Side-chain swaps in a nanobody against a bacteriocin immunity protein

The target, a bacterial bacteriocin immunity protein: MKKMTKKELIELVKKIKNCEGSEEEIDDMIDILEKNIIYPDISNLIFYDEKTPEEIIDIALAYKAIQL

The starting nanobody: QVQLVESGGGSVQAGGSLRLSCAASGYTFSNKVVGWFRQAPGKEREGVAALVTRLGTAYYADSVKGRFTVSLDNAKNTVYLQMNSLKPEDTALYYCAADSDYVSYDSPVEEFFYWGQGTQVTVSA

The predicted pose of the binder on its target:
């Protein structure tokens, strides 16, 4: 699998929030995100919180740091 | 060239306090994730505190919550870890870790950060 940078994950979140793609493509993007980010229910941050894509990825990274 | 230098470690008796500092060169802490990790002899490295500098929001391991506080001084480009009510089990090598803007699907979390060399904290009973 291609390594993804923080910037690429931020862009992925942007596309998900903007619904850029078919339903299947959006589902695939969410699956990719969940595999790269250890954060419970990241979809709630994306769809039900007033966070920017940058803030979402930063929150997820901080959560991953503490789980170690 | 990113460099992180921890300082402020030392020996203290249980119940005491220490403040660790992490100064960066070639790196600015604004709009980043910054963390403090620790490793005791014979144990795996563990995350202690993380600061999302974009939001000013801090996260703490349960073992230190209420006792440790992470903060940022933007003017000095320095992150602090205030450690209060120290216990012998807090004895460890403490590392500053700073967001490298890299996240990978199959990579260990250590690859997501630049790392300092650590500062020793020893808490005696």
């Amino acid at each position: 699998m291609k390594k993804m940078t923080k910037k690429e994950l931020i862009e992925l979140v942007k596309k998900i929030k903007n619904c850029e793609g078919s339903e299947e493509e959006i589902d695939d993007m969410i699956d990719i995100l969940e595999k790269n980010i250890i954060y419970p229910d990241i979809s709630n941050l994306i769809f039900y919180d007033e966070k920017t894509p940058e803030e979402i990825i930063d929150i997820a990274l901080a959560y991953k740091a503490i789980q170690l | 060239q990113v460099q992180l230098v921890e300082s402020g470690g030392g020996s203290v008796q249980a119940g005491g306090s220490l403040r660790l500092s992490c100064a960066a060169s070639g790196y600015t802490f604004s709009n980043k994730v910054v963390g403090w990790f620790r490793q005791a002899p014979g144990k795996e490295r563990e995350g202690v505190a993380a600061l999302v500098t974009r939001l000013g929001t801090a996260y703490y391991a349960d073992s230190v919550k209420g006792r440790f506080t992470v903060s940022l001084d933007n003017a000095k480009n320095t992150v602090y870890l205030q450690m209060n009510s120290l216990k012998p089990e807090d004895t460890a090598l403490y590392y500053c870790a700073a967001d490298s803007d890299y996240v990978s699907y199959d990579s260990p979390v250590e690859e997501f950060f630049y790392w300092g060399q650590g500062t020793q904290v020893t808490v005696s009973a």

The site is a largely helical surface, built around target residues Glu54 to Ile66 and flanked by the lysine-rich N-terminus. The nanobody meets it mainly with its CDR2 and CDR3 loops. Residues are numbered sequentially along each chain, not by an antibody scheme.

All structures and binding effects here are computed, and none has been tested by experiment. Each mutant is made from, and compared with, the best design so far, called the parent. Swaps are always in the binder.

According to the prediction, Asp99Glu/Tyr105Phe, both in CDR3, makes the binder better at holding the target. Tyr105 lies against target Met1, Lys35 and Asn36, whereas Phe105 settles into a hydrophobic pocket formed by target Leu9, Ile37, Ile57, Ala60 and Leu61. Glu99 keeps the salt bridge to target Lys6, while binder Asp101 and Tyr102 lose hydrogen bonds. Burying the ring plausibly outweighs those losses, although the two swaps cannot be judged separately. This mutant becomes the parent.

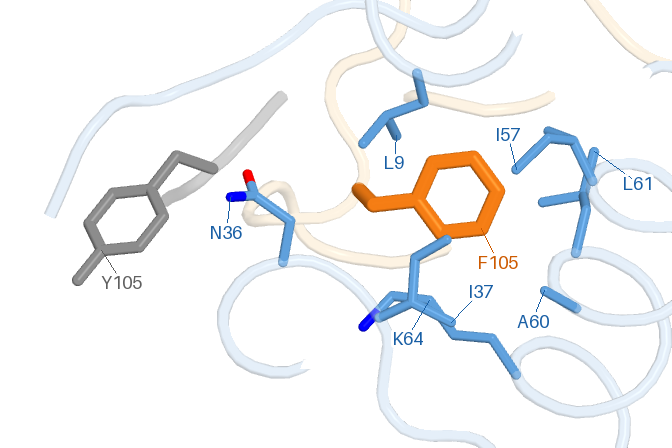
Tyr105Phe near target Leu9, Ile37, Ile57 and Leu61, with the old binder laid onto the new pose; close-ups show the old side chain in gray, the new in orange and target residues in blue. Dashes in these pictures mark polar contacts in a single prediction; only those that persist from model to model count as bonds in the text.

Think of Leu55Asp/Phe112Tyr as a predicted downgrade to binding. In CDR2, Leu55 rests against target Lys51, Glu55 and Ile59. Aspartate forms a salt bridge with that lysine, but gives up the nonpolar packing and brings negative charge close to target Glu55. In CDR3, Tyr112 keeps its neighbors and adds a hydrogen bond to target Lys64. New polar bonds need not pay for lost packing, though either swap could be responsible. The parent stays.

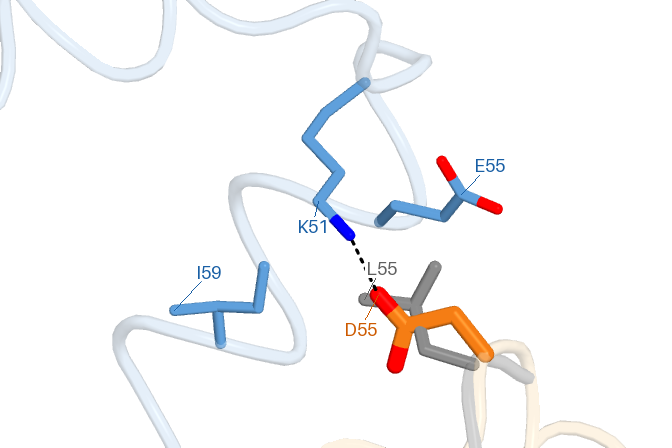
Leu55Asp with target Lys51, Glu55 and Ile59.

Incorporating Leu55Trp/Tyr59Leu, both in CDR2, is expected to reduce affinity sharply. The bulky tryptophan leaves target Lys51 and Ile59 for the acidic Glu54, Glu55 and Asp58, and binder Arg54 loses its packing against the two glutamates. Leu59 retains target Ala62 and adds Tyr63. Crowding of the arginine is a possible cause, and neither swap is kept.

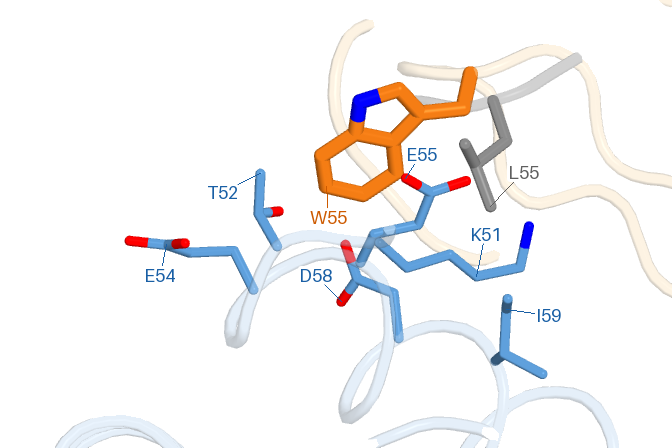
Leu55Trp with target Lys51, Glu54, Glu55, Asp58 and Ile59.

I'd call Phe112Leu a predicted winner for binding the target. Leucine touches the same target residues as phenylalanine, Leu61 and Lys64, but the rest of CDR3 changes. Binder Phe105 gains a backbone hydrogen bond with target Met4, and Ser107 gains one with target Lys64, while Val109 loses target Leu68. The smaller side chain may let the loop seat more comfortably. Leu112 joins the parent.

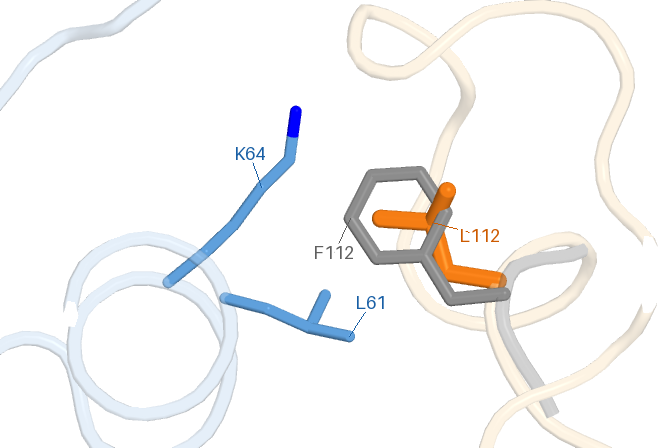
Phe112Leu with target Leu61 and Lys64.

Versus the parent, Val52Lys/Val103Met is predicted to bind far worse. Val52 in CDR2 sits against target Asp58, and Val103 in CDR3 only grazes target Met4 and Thr5. Lysine beside aspartate looks attractive, but a long charged chain may not fit where a compact valine does. The mutant has no reliable modeled pose, so contacts cannot explain the result. Both valines stay.

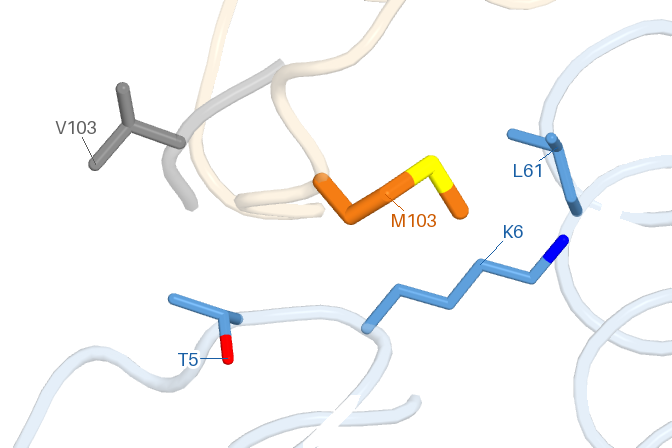
Val103Met near target Thr5, Lys6 and Leu61, with the mutant laid onto the parent's pose.

According to the prediction, Arg54His makes the binder worse at holding the target. This CDR2 arginine lies along target Glu54 and Glu55 and forms a salt bridge with target Asp58. Histidine, shorter and mostly uncharged, retains only the contact with target Glu55. Losing the bridge seems to cost more than is gained by moving positive charge away from target Lys6. Arg54 stays.

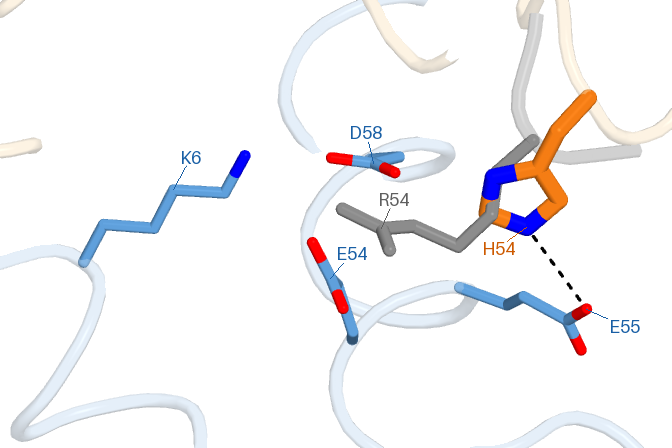
Arg54His with target Lys6, Glu54, Glu55 and Asp58.

Think of Arg54Asn as a downgrade to modeled binding. The short, neutral amide hardly reaches target Glu55 and Asp58, and the salt bridge is gone. Binder Ser107 and Val109 also lose hold of target Lys64. Polarity alone appears insufficient at this acidic patch, and the parent is unchanged.

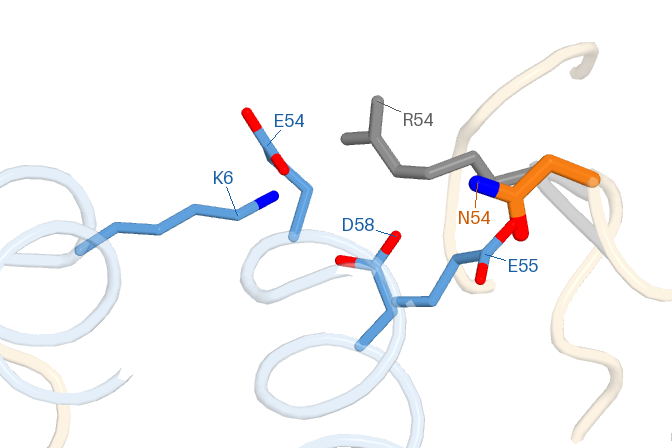
Arg54Asn with target Lys6, Glu54, Glu55 and Asp58.

Incorporating Asp106Glu/Leu112Met, both in CDR3, is predicted to reduce affinity. Asp106 brushes target Lys3 and Lys64, while the longer glutamate lies against target Met1 and Lys3. Met112 has the same partners as leucine. The backbone hydrogen bonds that arrived with Leu112 disappear, although binder Val103 gains one with target Lys6. The loop may be seated less well, but the cause is unresolved and both swaps are dropped.

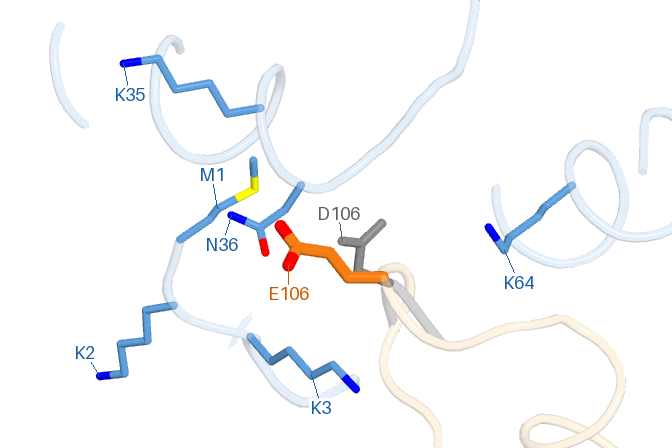
Asp106Glu with target Met1, Lys3 and Lys64.

I'd call Leu55Phe a loser for binding the target, as modeled. The ring keeps target Glu55 but loses Lys51 and Ile59, and binder Arg54 no longer lies against that glutamate. Both side chains are hydrophobic, so shape is the likely difference: a flat ring seems unable to fit where branched leucine does. Leu55 stays.

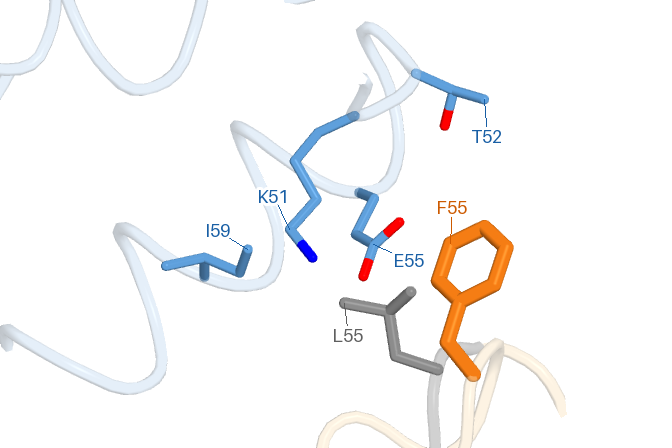
Leu55Phe with target Lys51, Thr52, Glu55 and Ile59.

Versus the parent, Phe105Leu binds worse in the prediction. Leucine still reaches target Ile37 and Leu61, but not Leu9, Ile57 or Ala60, and the backbone bond with target Met4 goes. A new salt bridge between binder Asp106 and target Lys3 does not make up the difference. The pocket is probably underfilled, and Phe105 is retained.

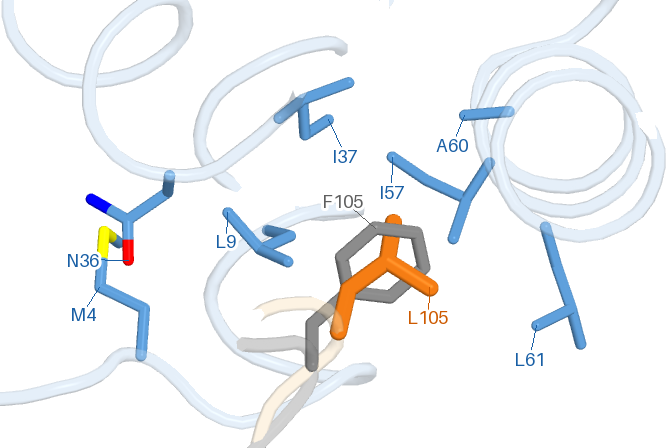
Phe105Leu with target Met4, Leu9, Ile37, Ile57, Ala60 and Leu61.

According to the prediction, Ala50Val makes the binder no better or worse at holding the target. Both side chains at this CDR2 position touch target Ala62 and Ile66. There seems to be room for the extra methyl groups, but they find no new partner. The parent keeps alanine.

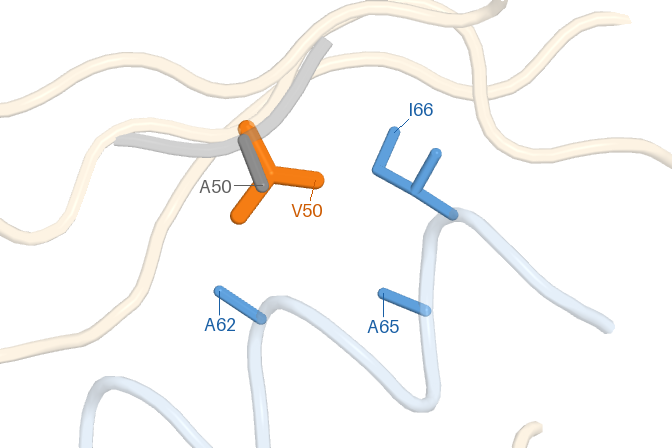
Ala50Val with target Ala62, Ala65 and Ile66.

Think of Ser104Thr as a roughly neutral swap for predicted binding. Serine in CDR3 touches target Lys3, and threonine adds target Met4. A little more contact with this terminal loop apparently earns little, so Ser104 stays.

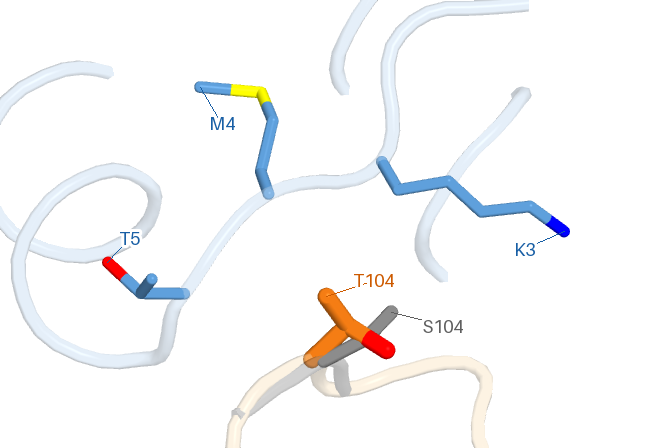
Ser104Thr with target Lys3, Met4 and Thr5.

Incorporating Arg54Tyr/Tyr102Lys is expected to reduce affinity greatly. Tyr54 offers target Asp58 a hydrogen bond in place of the salt bridge. In CDR3, Tyr102 rests on target Lys6, whereas Lys102 finds no lasting partner, perhaps because like charges repel. Backbone bonds to target Lys64 are lost too. Both swaps may contribute, and neither is kept.

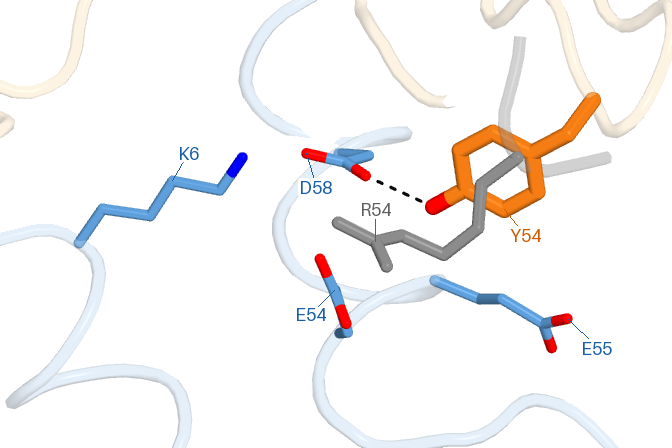
Arg54Tyr with target Lys6, Glu54, Glu55 and Asp58.

I'd call Leu55Tyr a predicted loser for binding the target. Tyrosine makes a hydrogen bond to target Thr52 but, like the other rings here, abandons target Lys51 and Ile59. Binder Arg54 also loses its packing on target Glu54 and Glu55. The new bond seems a poor trade for leucine's fit, so the parent stands.

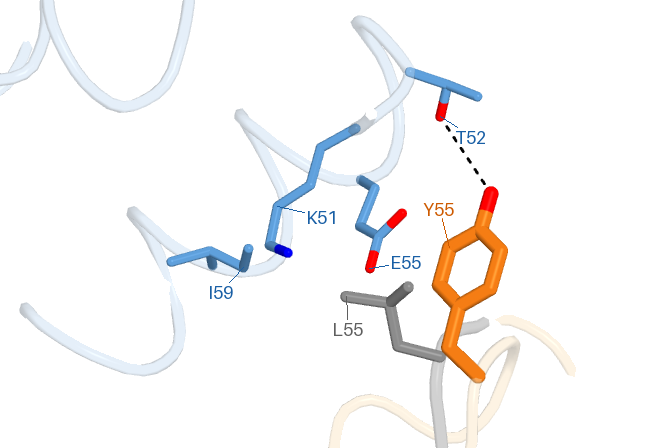
Leu55Tyr with target Lys51, Thr52, Glu55 and Ile59.

Versus the parent, Tyr102His/Phe105Tyr is computed to bind worse. His102 does not maintain the contact with target Lys6. Tyr105 occupies the hydrophobic pocket this time, losing target Ala60 and adding Lys6, so tyrosine can fit there. Burying its hydroxyl may carry a cost, but the histidine could equally explain the result. Neither swap carries forward.

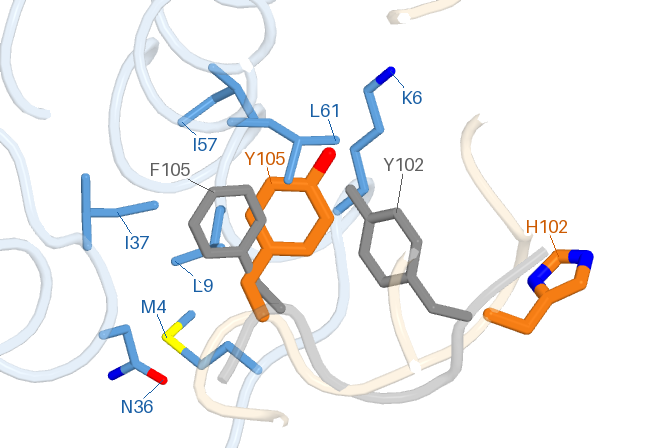
Phe105Tyr and Tyr102His with target Met4, Lys6, Leu9, Ile37, Ile57 and Leu61.

According to the prediction, Tyr102Val leaves the binder worse at holding the target. Valine makes no persistent contact, although binder Phe105 now touches target Lys6. This single swap suggests that the tyrosine matters in its own right, probably by laying a broad ring against the lysine's hydrocarbon stem. Tyr102 stays.

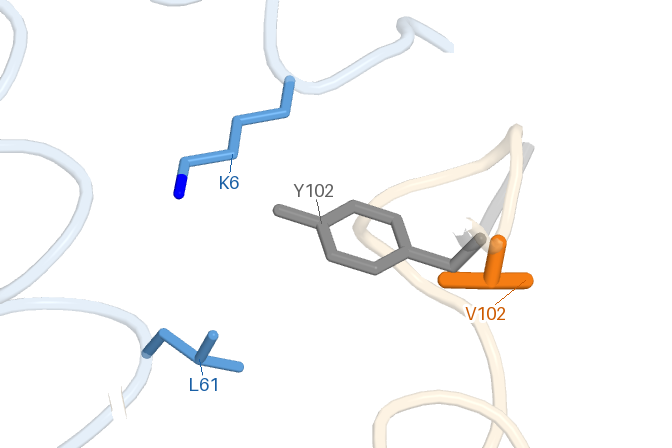
Tyr102Val with target Lys6 and Leu61.

Think of Tyr59Glu as a predicted upgrade to binding. In the parent, tyrosine touches target Ala62 and Leu68. Glutamate lies along target Ala62, Tyr63, Ile66 and Gln67 and hydrogen-bonds to that glutamine, as does binder Tyr60 through a backbone bond. Binder Asp106 gains a salt bridge with target Lys3, while backbone bonds to target Lys64 are lost. A flexible stem with a polar tip seems to suit this end of the helix. Glu59 enters the parent.

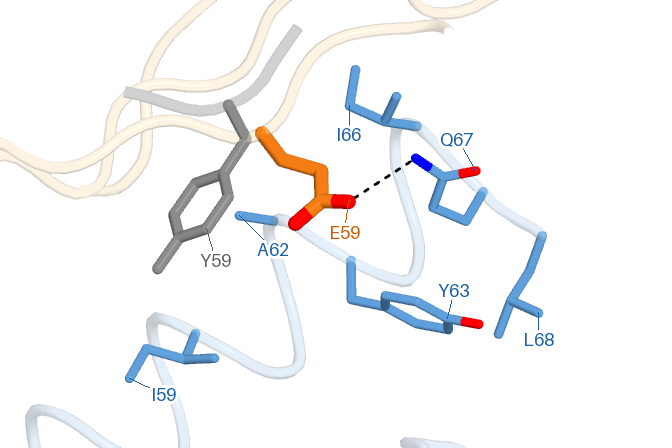
Tyr59Glu with target Ala62, Tyr63, Ile66, Gln67 and Leu68.

Incorporating Arg54Ser/Glu59Tyr is predicted to lower affinity. Serine scarcely touches target Glu55 and Asp58 and cannot form the salt bridge. The restored tyrosine contacts only target Ala62, and the hydrogen bonds to target Gln67 vanish, though those to Lys64 return. Earlier single swaps suggest that both changes hurt, and the parent is retained.

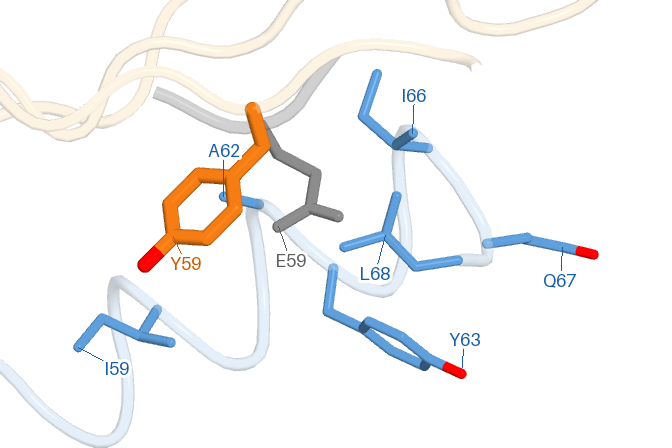
Glu59Tyr with target Ala62, Tyr63, Ile66 and Gln67.

I'd call Phe105Glu a heavy loser for binding the target in the prediction. Glutamate leaves the hydrophobic pocket for target Asn36 and Ile38, probably because burying a charge is so costly. The effect reaches CDR2, where binder Glu59 loses target Tyr63 and Gln67. Phe105 stays.

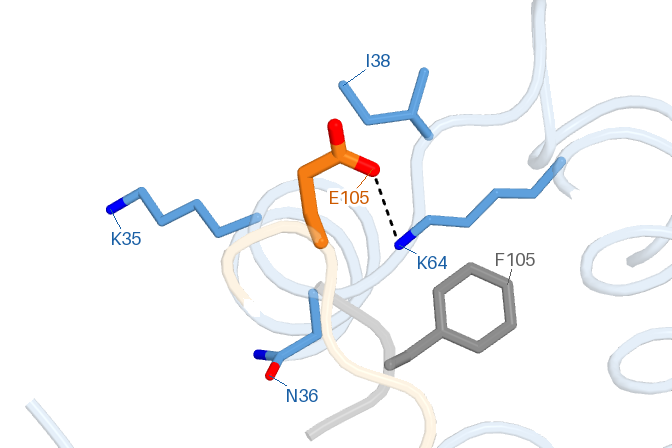
Phe105Glu near target Lys35, Asn36, Ile38 and Lys64, with the old binder laid onto the new pose.

The best design overall is Tyr59Glu/Asp99Glu/Tyr105Phe/Phe112Leu, which has a confidently modeled interface and is predicted to bind far better than the starting nanobody.

Its sequence: QVQLVESGGGSVQAGGSLRLSCAASGYTFSNKVVGWFRQAPGKEREGVAALVTRLGTAEYADSVKGRFTVSLDNAKNTVYLQMNSLKPEDTALYYCAAESDYVSFDSPVEELFYWGQGTQVTVSA

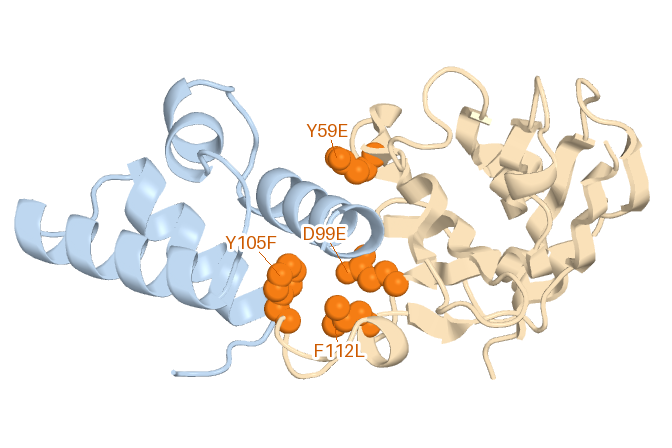
The whole final complex, with the target in pale blue, the binder in pale orange and side chains that differ from the start as orange spheres.

For this target, the predictions favor phenylalanine at binder position 105, filling the pocket around target Leu9, Ile37, Ile57, Ala60 and Leu61. Nearby, they favor leucine at 112 against target Leu61 and Lys64, and tyrosine at 102 against target Lys6. Binder Glu99 pairs with that same lysine, though its advantage over aspartate is never isolated.

In CDR2, the predictions favor a long, positive arginine at 54 for target Asp58, a branched leucine at 55 between target Lys51 and Ile59, and glutamate at 59 to reach target Gln67. Binder positions 50 and 104 tolerate a small increase in size without benefit.

They argue against a smaller or charged side chain at 105, rings at 55, and giving up Arg54 or Tyr102. Above all, they discourage trading a well-fitted side chain for a new hydrogen bond or salt bridge without checking what packing is lost.